# An antibody Fv against a Roseivirga DUF4382 protein

The starting design was an antibody Fv that had no well-defined placement on its target, a DUF4382 domain-containing protein from Roseivirga. All structures, and all gains, losses and ties described here, were computed rather than measured.

Target, possibly a single domain of the protein: MKKLILSTFALLLVLSCSDEPAPFEAYPQTHDIRFTIEASDKRGSEIDLDIEGDNLDISWRSSSNDNLPLDISYPNTTVAYLTIATINYRDLSEVQVGVPFEPYTIKMTIRVDDEIVESKEVTISESGQVDFVNYSFQ

Starting design: VH: EVQLVQSGAEVKKPGESLKISCKGSGYTFTKHDIGWVRQMPGKGLEWMGIIDPSDSDTRYSPSFQGQVTISADKSISTAYLQWSSLKASDTAMYYCARIRHFFRNIQFWGQGTLVTVSS VL: DIQMTQSPSSLSASVGDRVTITCRASQSVIFEFNWYQQKPGKAPKLLIYASSNLSSGVPSRFSGSGSGTDFTLTISSLQPEDFATYYCQQVRDYPATFGQGTKVEVK

Folding the sequences together gives this model.
Amino acid sequence: MKKLILSTFALLLVLSCSDEPAPFEAYPQTHDIRFTIEASDKRGSEIDLDIEGDNLDISWRSSSNDNLPLDISYPNTTVAYLTIATINYRDLSEVQVGVPFEPYTIKMTIRVDDEIVESKEVTISESGQVDFVNYSFQ
Amino acid sequence: EVQLVQSGAEVKKPGESLKISCKGSGYTFTKHDIGWVRQMPGKGLEWMGIIDPSDSDTRYSPSFQGQVTISADKSISTAYLQWSSLKASDTAMYYCARIRHFFRNIQFWGQGTLVTVSS
Amino acid sequence: DIQMTQSPSSLSASVGDRVTITCRASQSVIFEFNWYQQKPGKAPKLLIYASSNLSSGVPSRFSGSGSGTDFTLTISSLQPEDFATYYCQQVRDYPATFGQGTKVEVK
């Protein structure tokens, strides 16, 4: 009895003394997740979107080379602690004999509940260049 | 939970055929490629090949082209690795792997299938 | 095919040591490069993807660096559970070749 009361009381005191819950106790959470990619030039691309976590494995793959600009949303998505949302980008610009690669920029943005949580602007300077951005739900 | 469950260990003789399996669960099977990795006793990891289960498009390492067949049956979420005529040098651990699209890393591995080929 | 030259092939270390393993690709793989840990009788475990990104659940004492052809895995303070074999892998081109492995042994 004394030992159980102390354990329960200590646990309750820890929880009641915090301005916010421990991260894992605040989960699962439901969020609107939005992925966007803007580009300075219209280029062929391969794009992959992932939302991966405990009992969650959402993926979207581009089915063609014509994907820019990209704007894809996953509303009402229930995520566990440390779920990761990722935008992956690969350049598939047409290669022309004797024409140097012309650099361009992309801006990859992840929004959660309409707030930008990650954004990355990247210069694509060589054929087949890969880049990504991700956000971990904590 | 994403899982890849492989068929059990095999003991075979040279010249016999063999087909081992890898069943995926906890995800949409056709959305991720399945790869096969060989590990000979006391040796490193060797990339054998990959299949897209949605259309059965396959690629092989040159070292394995014509030596094995990789296939999939998407109706039962299962990939296969097959030999028409085993050699003693095929003795190894064989892993299936769910290949992450894009980065092509392997977070999810099967438990492995030990194949022993001896006279 | 892209050849992966991993070094050293083995090393002996004590708990608390800083351990560095290198891998060189025969041609540029940009950032398309992974590191795995394998313990005897177990499937490999992903540590690092895209050259420098920790896989979920991997402790922060592991880090990856490099781009192009030269890549490094670092364990900042070796722990008892880190005695294992480590493999690099390029994934720029198929076949997605692995390095030969580095065995990290107790000194």

Numbering is sequential along each chain. Binder residues are marked VH or VL, and unmarked residues belong to the target.

## CDR-H3 and the target's strands

Trial 1 combined VH F103L, VH R104L and VL R92K, and was predicted to bind more strongly than the start. The Fv now had a defined pose, with VH L103 against F132, a natural hydrophobic pairing. The other two new residues made no lasting contact, and no mutation could be credited alone. This became the current lead.

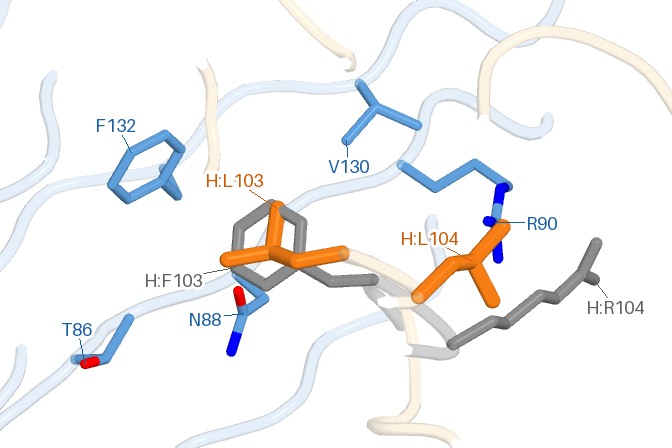
VH F103L and VH R104L near N88, V130 and F132, with old side chains gray, new ones orange and target residues blue. The close-ups each come from a single predicted structure, whose polar contacts are dashed; the text follows the consensus of the predictions, so the two can differ.

Trial 2 introduced VH K31N and VH F102V, and the result was a large improvement in predicted binding. In CDR-H1, the lysine's backbone had bonded to R61, whereas VH N31 hydrogen-bonded to S59 and rested on R61. Removing a positive charge beside that arginine may have helped. VH V102 kept much of the phenylalanine's packing and added backbone hydrogen bonds to D48 and R90, perhaps because a smaller side chain let the loop approach. VH D52 also gained a salt bridge to R61. Both mutations were carried forward.

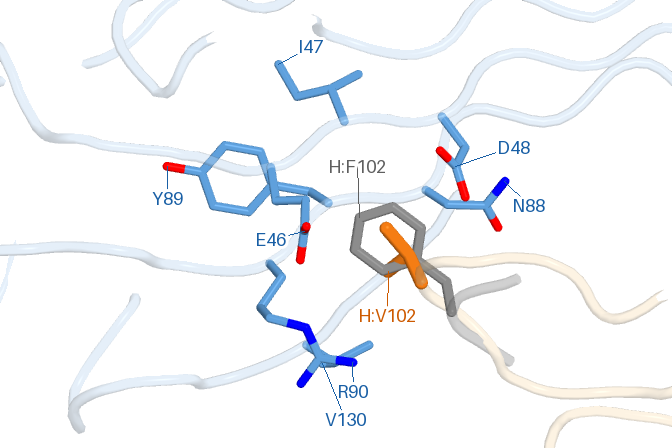
VH F102V among E46, D48, N88, Y89 and R90.

In trial 3, VH S54D, VH H101F and VL S52D yielded a binder expected to grip far less firmly than the current lead. VH H101 had hydrogen-bonded to E46 and R61, while phenylalanine only packed there. VH D54 lost the serine's bond to R61, and VH N31 let go of S59. VL 52 made no steady contact either way. The lead stayed.

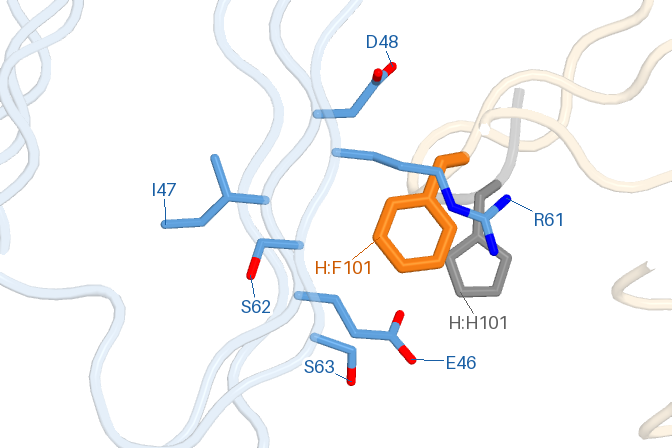
VH H101F beside E46, I47, D48 and R61.

Trial 4, with VH S54Q, VH R100Q and VH V102H, was classed as strongly affinity-reducing in the model and set aside. No reliable pose remained. Glutamine could not reproduce the salt bridges from VH R100 to D50 and E52, and histidine may have fitted poorly in the valine's place.

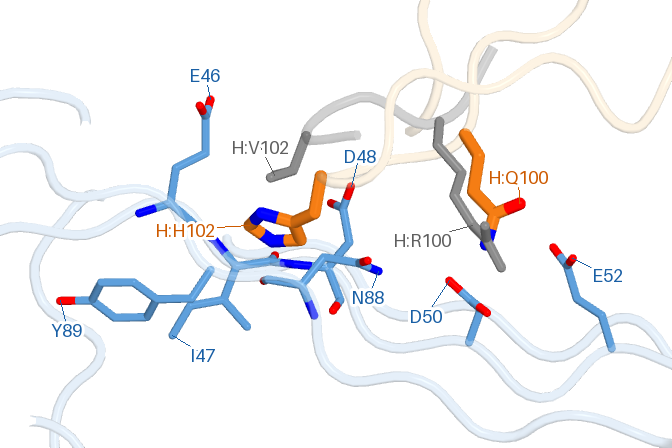
VH V102H and VH R100Q, laid onto the earlier pose, near D48, D50, E52 and N88.

## CDR-H1 and CDR-H3

Trial 5 tested VH Y27N, which was predicted to bind more strongly than the current lead. The tyrosine had only grazed D57, and the asparagine made no steady contact. Elsewhere, VH F108 settled on E52 and VL G57 formed a backbone bond with L82, while VH R98 left E52 and VL S56 lost its bond to L82. These shifts did not clearly explain the gain. The variant became the current lead.

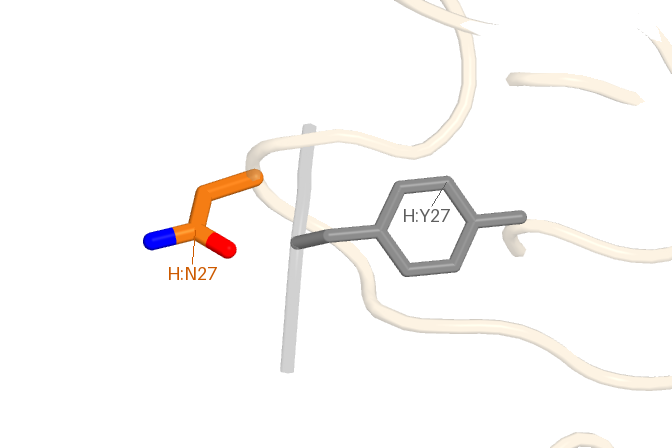
VH Y27N, with the old binder laid onto the new pose and no target residue close enough to draw.

Introducing VH R100P in trial 6 brought a steep decline in predicted binding, and it was dropped. The Fv no longer had a defined pose. Proline removed the salt bridge to D50, but it also constrains the backbone, so either charge or loop shape could have been responsible.

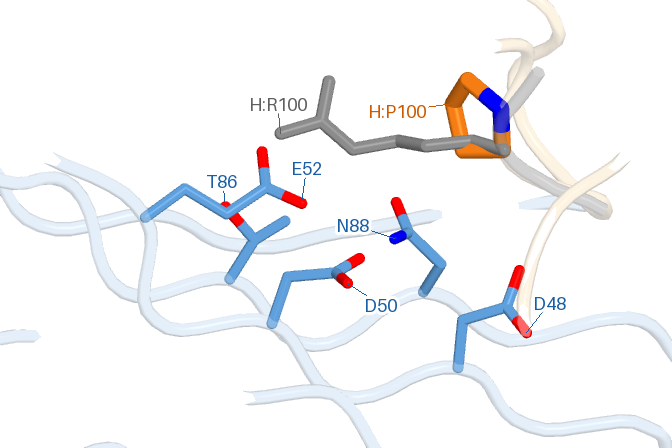
VH R100P near D48, D50 and E52.

Trial 7 paired VH H101I with VH Q107R, yielding a binder modelled to hold far less firmly than the current lead. Isoleucine packed on E46, D48 and R61 but made none of the histidine's hydrogen bonds. At VH 107, a hydrogen bond to E52 became a salt bridge. Neither mutation was kept.

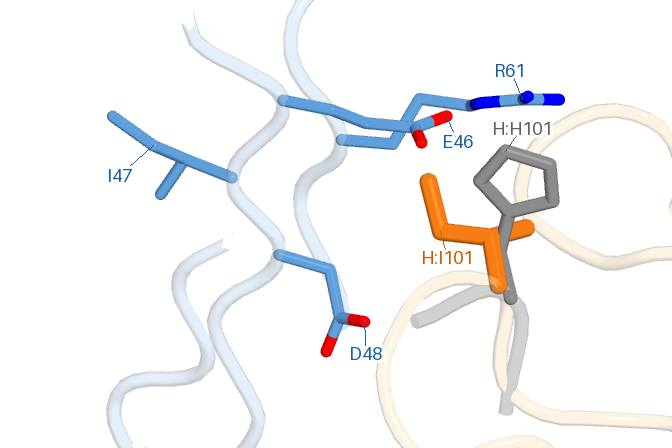
VH H101I beside E46, D48 and R61.

Trial 8, with VH H32F and VH R100P, was predicted to reduce affinity sharply and was discarded. VH H32 had only brushed S59. The proline alone had already abolished the pose, so its loss here said little about the phenylalanine.

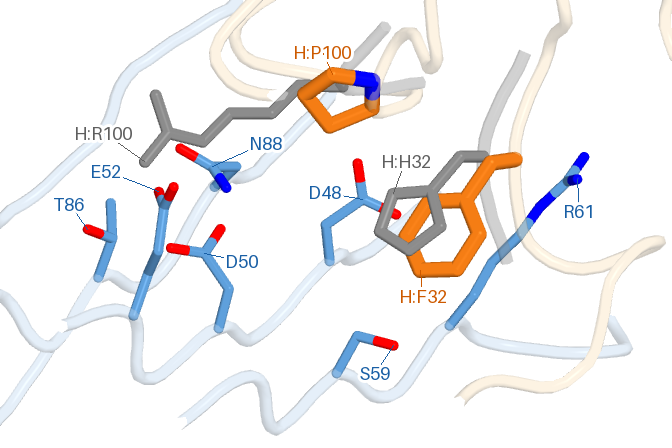
VH R100P and VH H32F, laid onto the earlier pose, near D50, E52, S59 and R61.

## The E52 region and the VL loops

The trial 9 variant, VH D33Y with VH Q107R and VL I30K, was expected to bind more weakly than the current lead. From positions previously without steady contact, VH Y33 grazed E46 and VL K30 formed a salt bridge with E126. VH R107 again paired with E52. However, VH H101 lost its bond to E46, and the VH F108 and VL G57 contacts disappeared. The lead was unchanged.

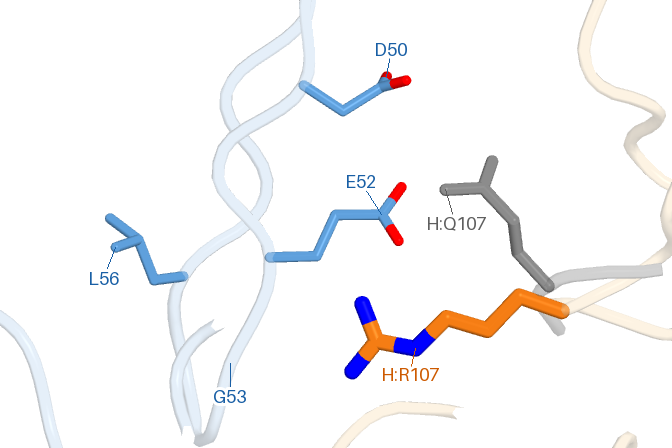
VH Q107R near D50, E52 and G53.

Trial 10 introduced VL S52D alone, with essentially no shift in predicted binding, and it was not adopted. Neither side chain engaged the target, which suggested that the VH mutations had caused the loss in trial 3.

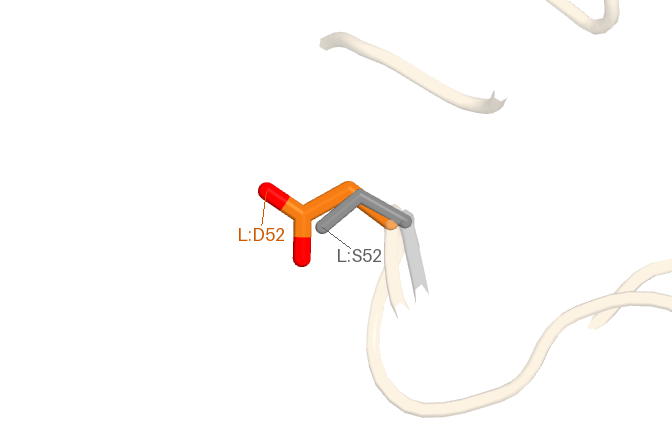
VL S52D, with no target residue close enough to draw.

In trial 11, VH Q107R and VL E32L gave a binder predicted to grip less firmly than the current lead. The leucine added only a glancing contact with V130, where the glutamate had made no steady one. VH R107 bridged to E52, and the VH F108 and VL G57 contacts were again lost. Both mutations were dropped.

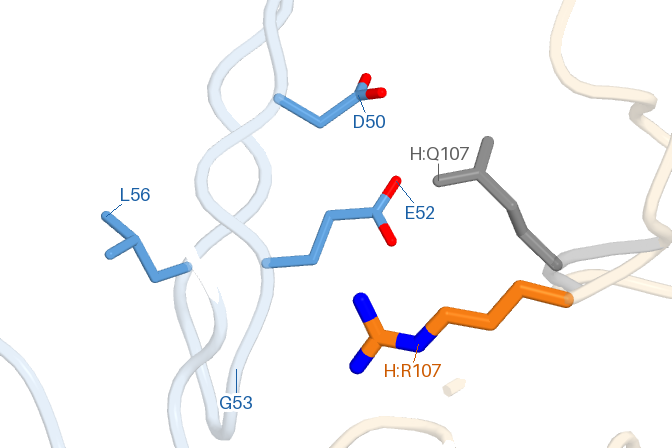
VH Q107R beside D50, E52, G53 and L56.

## Around S59, R61 and D48

Trial 12 combined VH N31Y, VH R98Y and VH H101W, and was classed as strongly affinity-reducing by prediction. No defined pose survived. Bulky aromatics had replaced the residues that bonded to S59, D57, E46 and R61, so crowding and lost polar pairing were both plausible. The lead stayed.

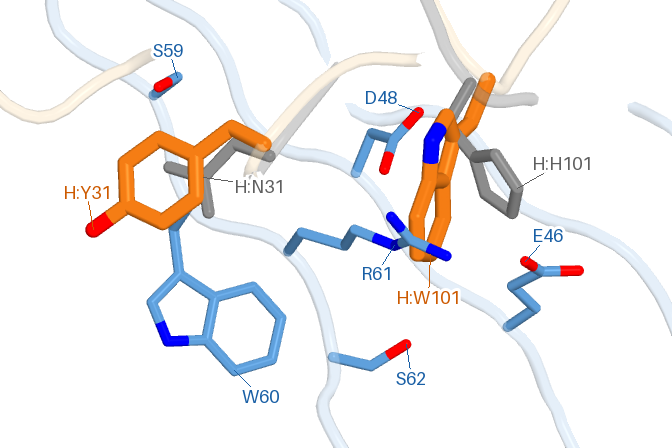
VH H101W and VH N31Y, laid onto the earlier pose, near E46, S59 and R61.

Trial 13, with VH N31G and VH V102H, was expected to bind far more weakly than the current lead and was not kept. Glycine had no side chain to offer S59 or R61, and histidine put a polar ring where valine had packed against N88, Y89 and V130. The pose dissolved, although the two effects could not be separated.

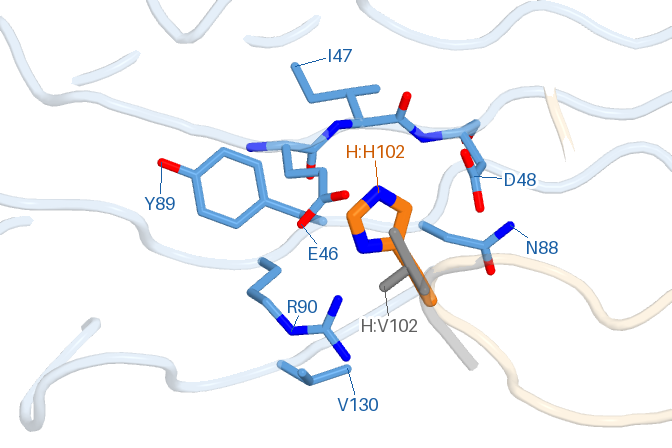
VH V102H, laid onto the earlier pose, among D48, N88, Y89 and V130.

## CDR-H3 and the VL edge

Introducing VH Q107R alone in trial 14 produced a decline in predicted binding, so the glutamine stayed. Both VH R107 and VH R98 formed salt bridges with E52, but VH F108 left that residue and VL G57 lost its bond to L82. The longer side chain may have disturbed the local fit. This could account for trials 9 and 11, while the steeper fall in trial 7 pointed to an added cost from VH H101I.

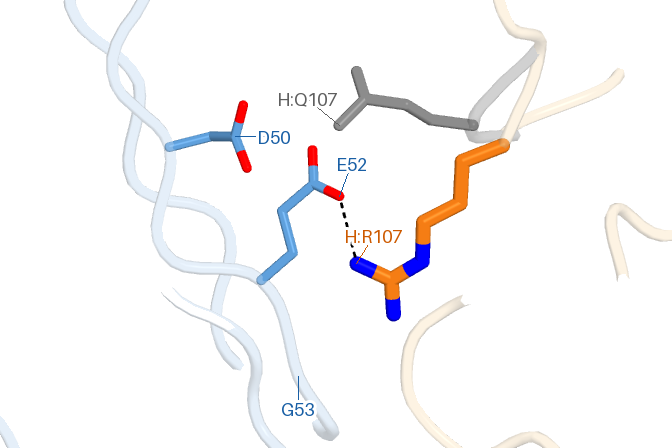
VH Q107R near D50, E52 and G53.

In trial 15, VH N27Y, VH H101F and VL K92D yielded a binder modelled to grip far less firmly than the current lead, and it was dropped. VH 27 and VL 92 had no steady contacts before or after, though the first change undid trial 5. As in trial 3, VH F101 packed without hydrogen bonding, and VH N31 lost S59.

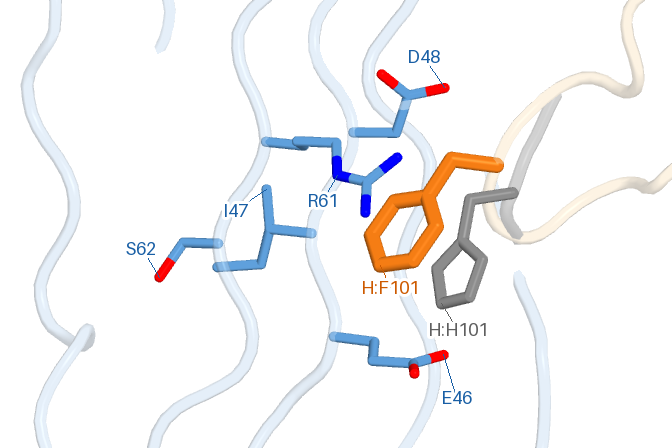
VH H101F beside E46, D48 and R61.

Trial 16 tested VL F31Y, which was classed as roughly affinity-neutral in the model and not adopted. Packing on V130 and F132 gave way to a hydrogen bond with the V130 backbone, apparently an even trade.

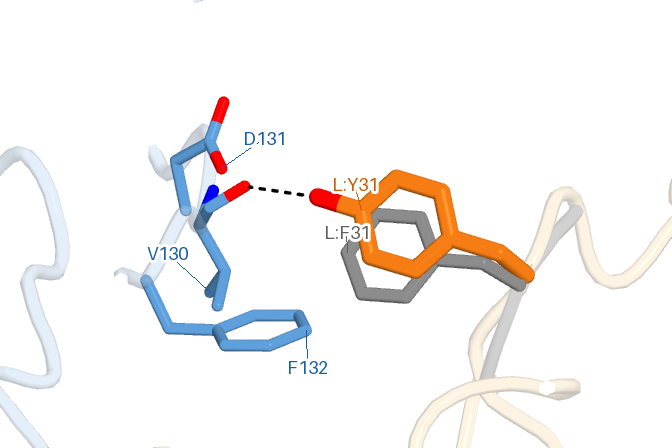
VL F31Y near V130, D131 and F132.

## What the target wants

The best design came from trial 5. It carried VH Y27N, K31N, F102V, F103L and R104L together with VL R92K, had a well-defined pose, and was predicted to bind far better than the start.

Final design: VH: EVQLVQSGAEVKKPGESLKISCKGSGNTFTNHDIGWVRQMPGKGLEWMGIIDPSDSDTRYSPSFQGQVTISADKSISTAYLQWSSLKASDTAMYYCARIRHVLLNIQFWGQGTLVTVSS VL: DIQMTQSPSSLSASVGDRVTITCRASQSVIFEFNWYQQKPGKAPKLLIYASSNLSSGVPSRFSGSGSGTDFTLTISSLQPEDFATYYCQQVKDYPATFGQGTKVEVK

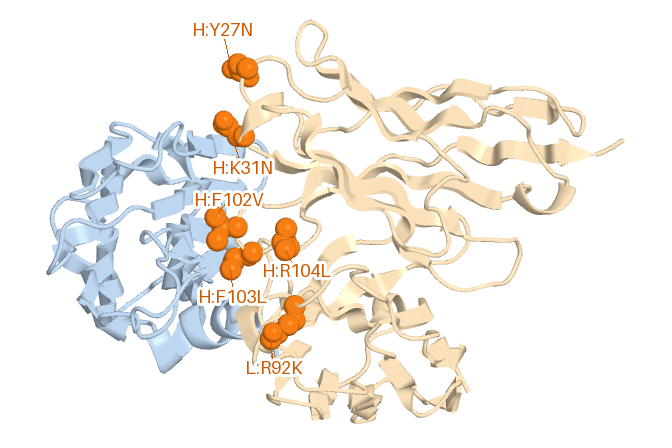
The final complex, with the target pale blue, the binder pale orange and side chains that differ from the start as orange spheres.

The predictions favored a CDR-H3 matched to the target's acidic strands: arginines at VH 98 and 100 for D57 and D50, histidine at VH 101 to bond with E46 and R61, and neutral glutamine at VH 107 for E52. They favored compact hydrophobic residues at VH 102 and 103, with the VH 102 backbone bonding to D48 and R90. Polar VH N31 and acidic VH D52 suited the S59 and R61 patch. VL covered the region around F132 and N134, accepting either phenylalanine or tyrosine at VL 31, and asparagine was preferred to tyrosine at VH 27.

The clearest changes to avoid were proline at VH 100 and arginine at VH 107, despite the latter's salt bridge. Every variant that replaced VH H101, VH N31 or VH V102 also fared far worse in the predictions, though always alongside other mutations.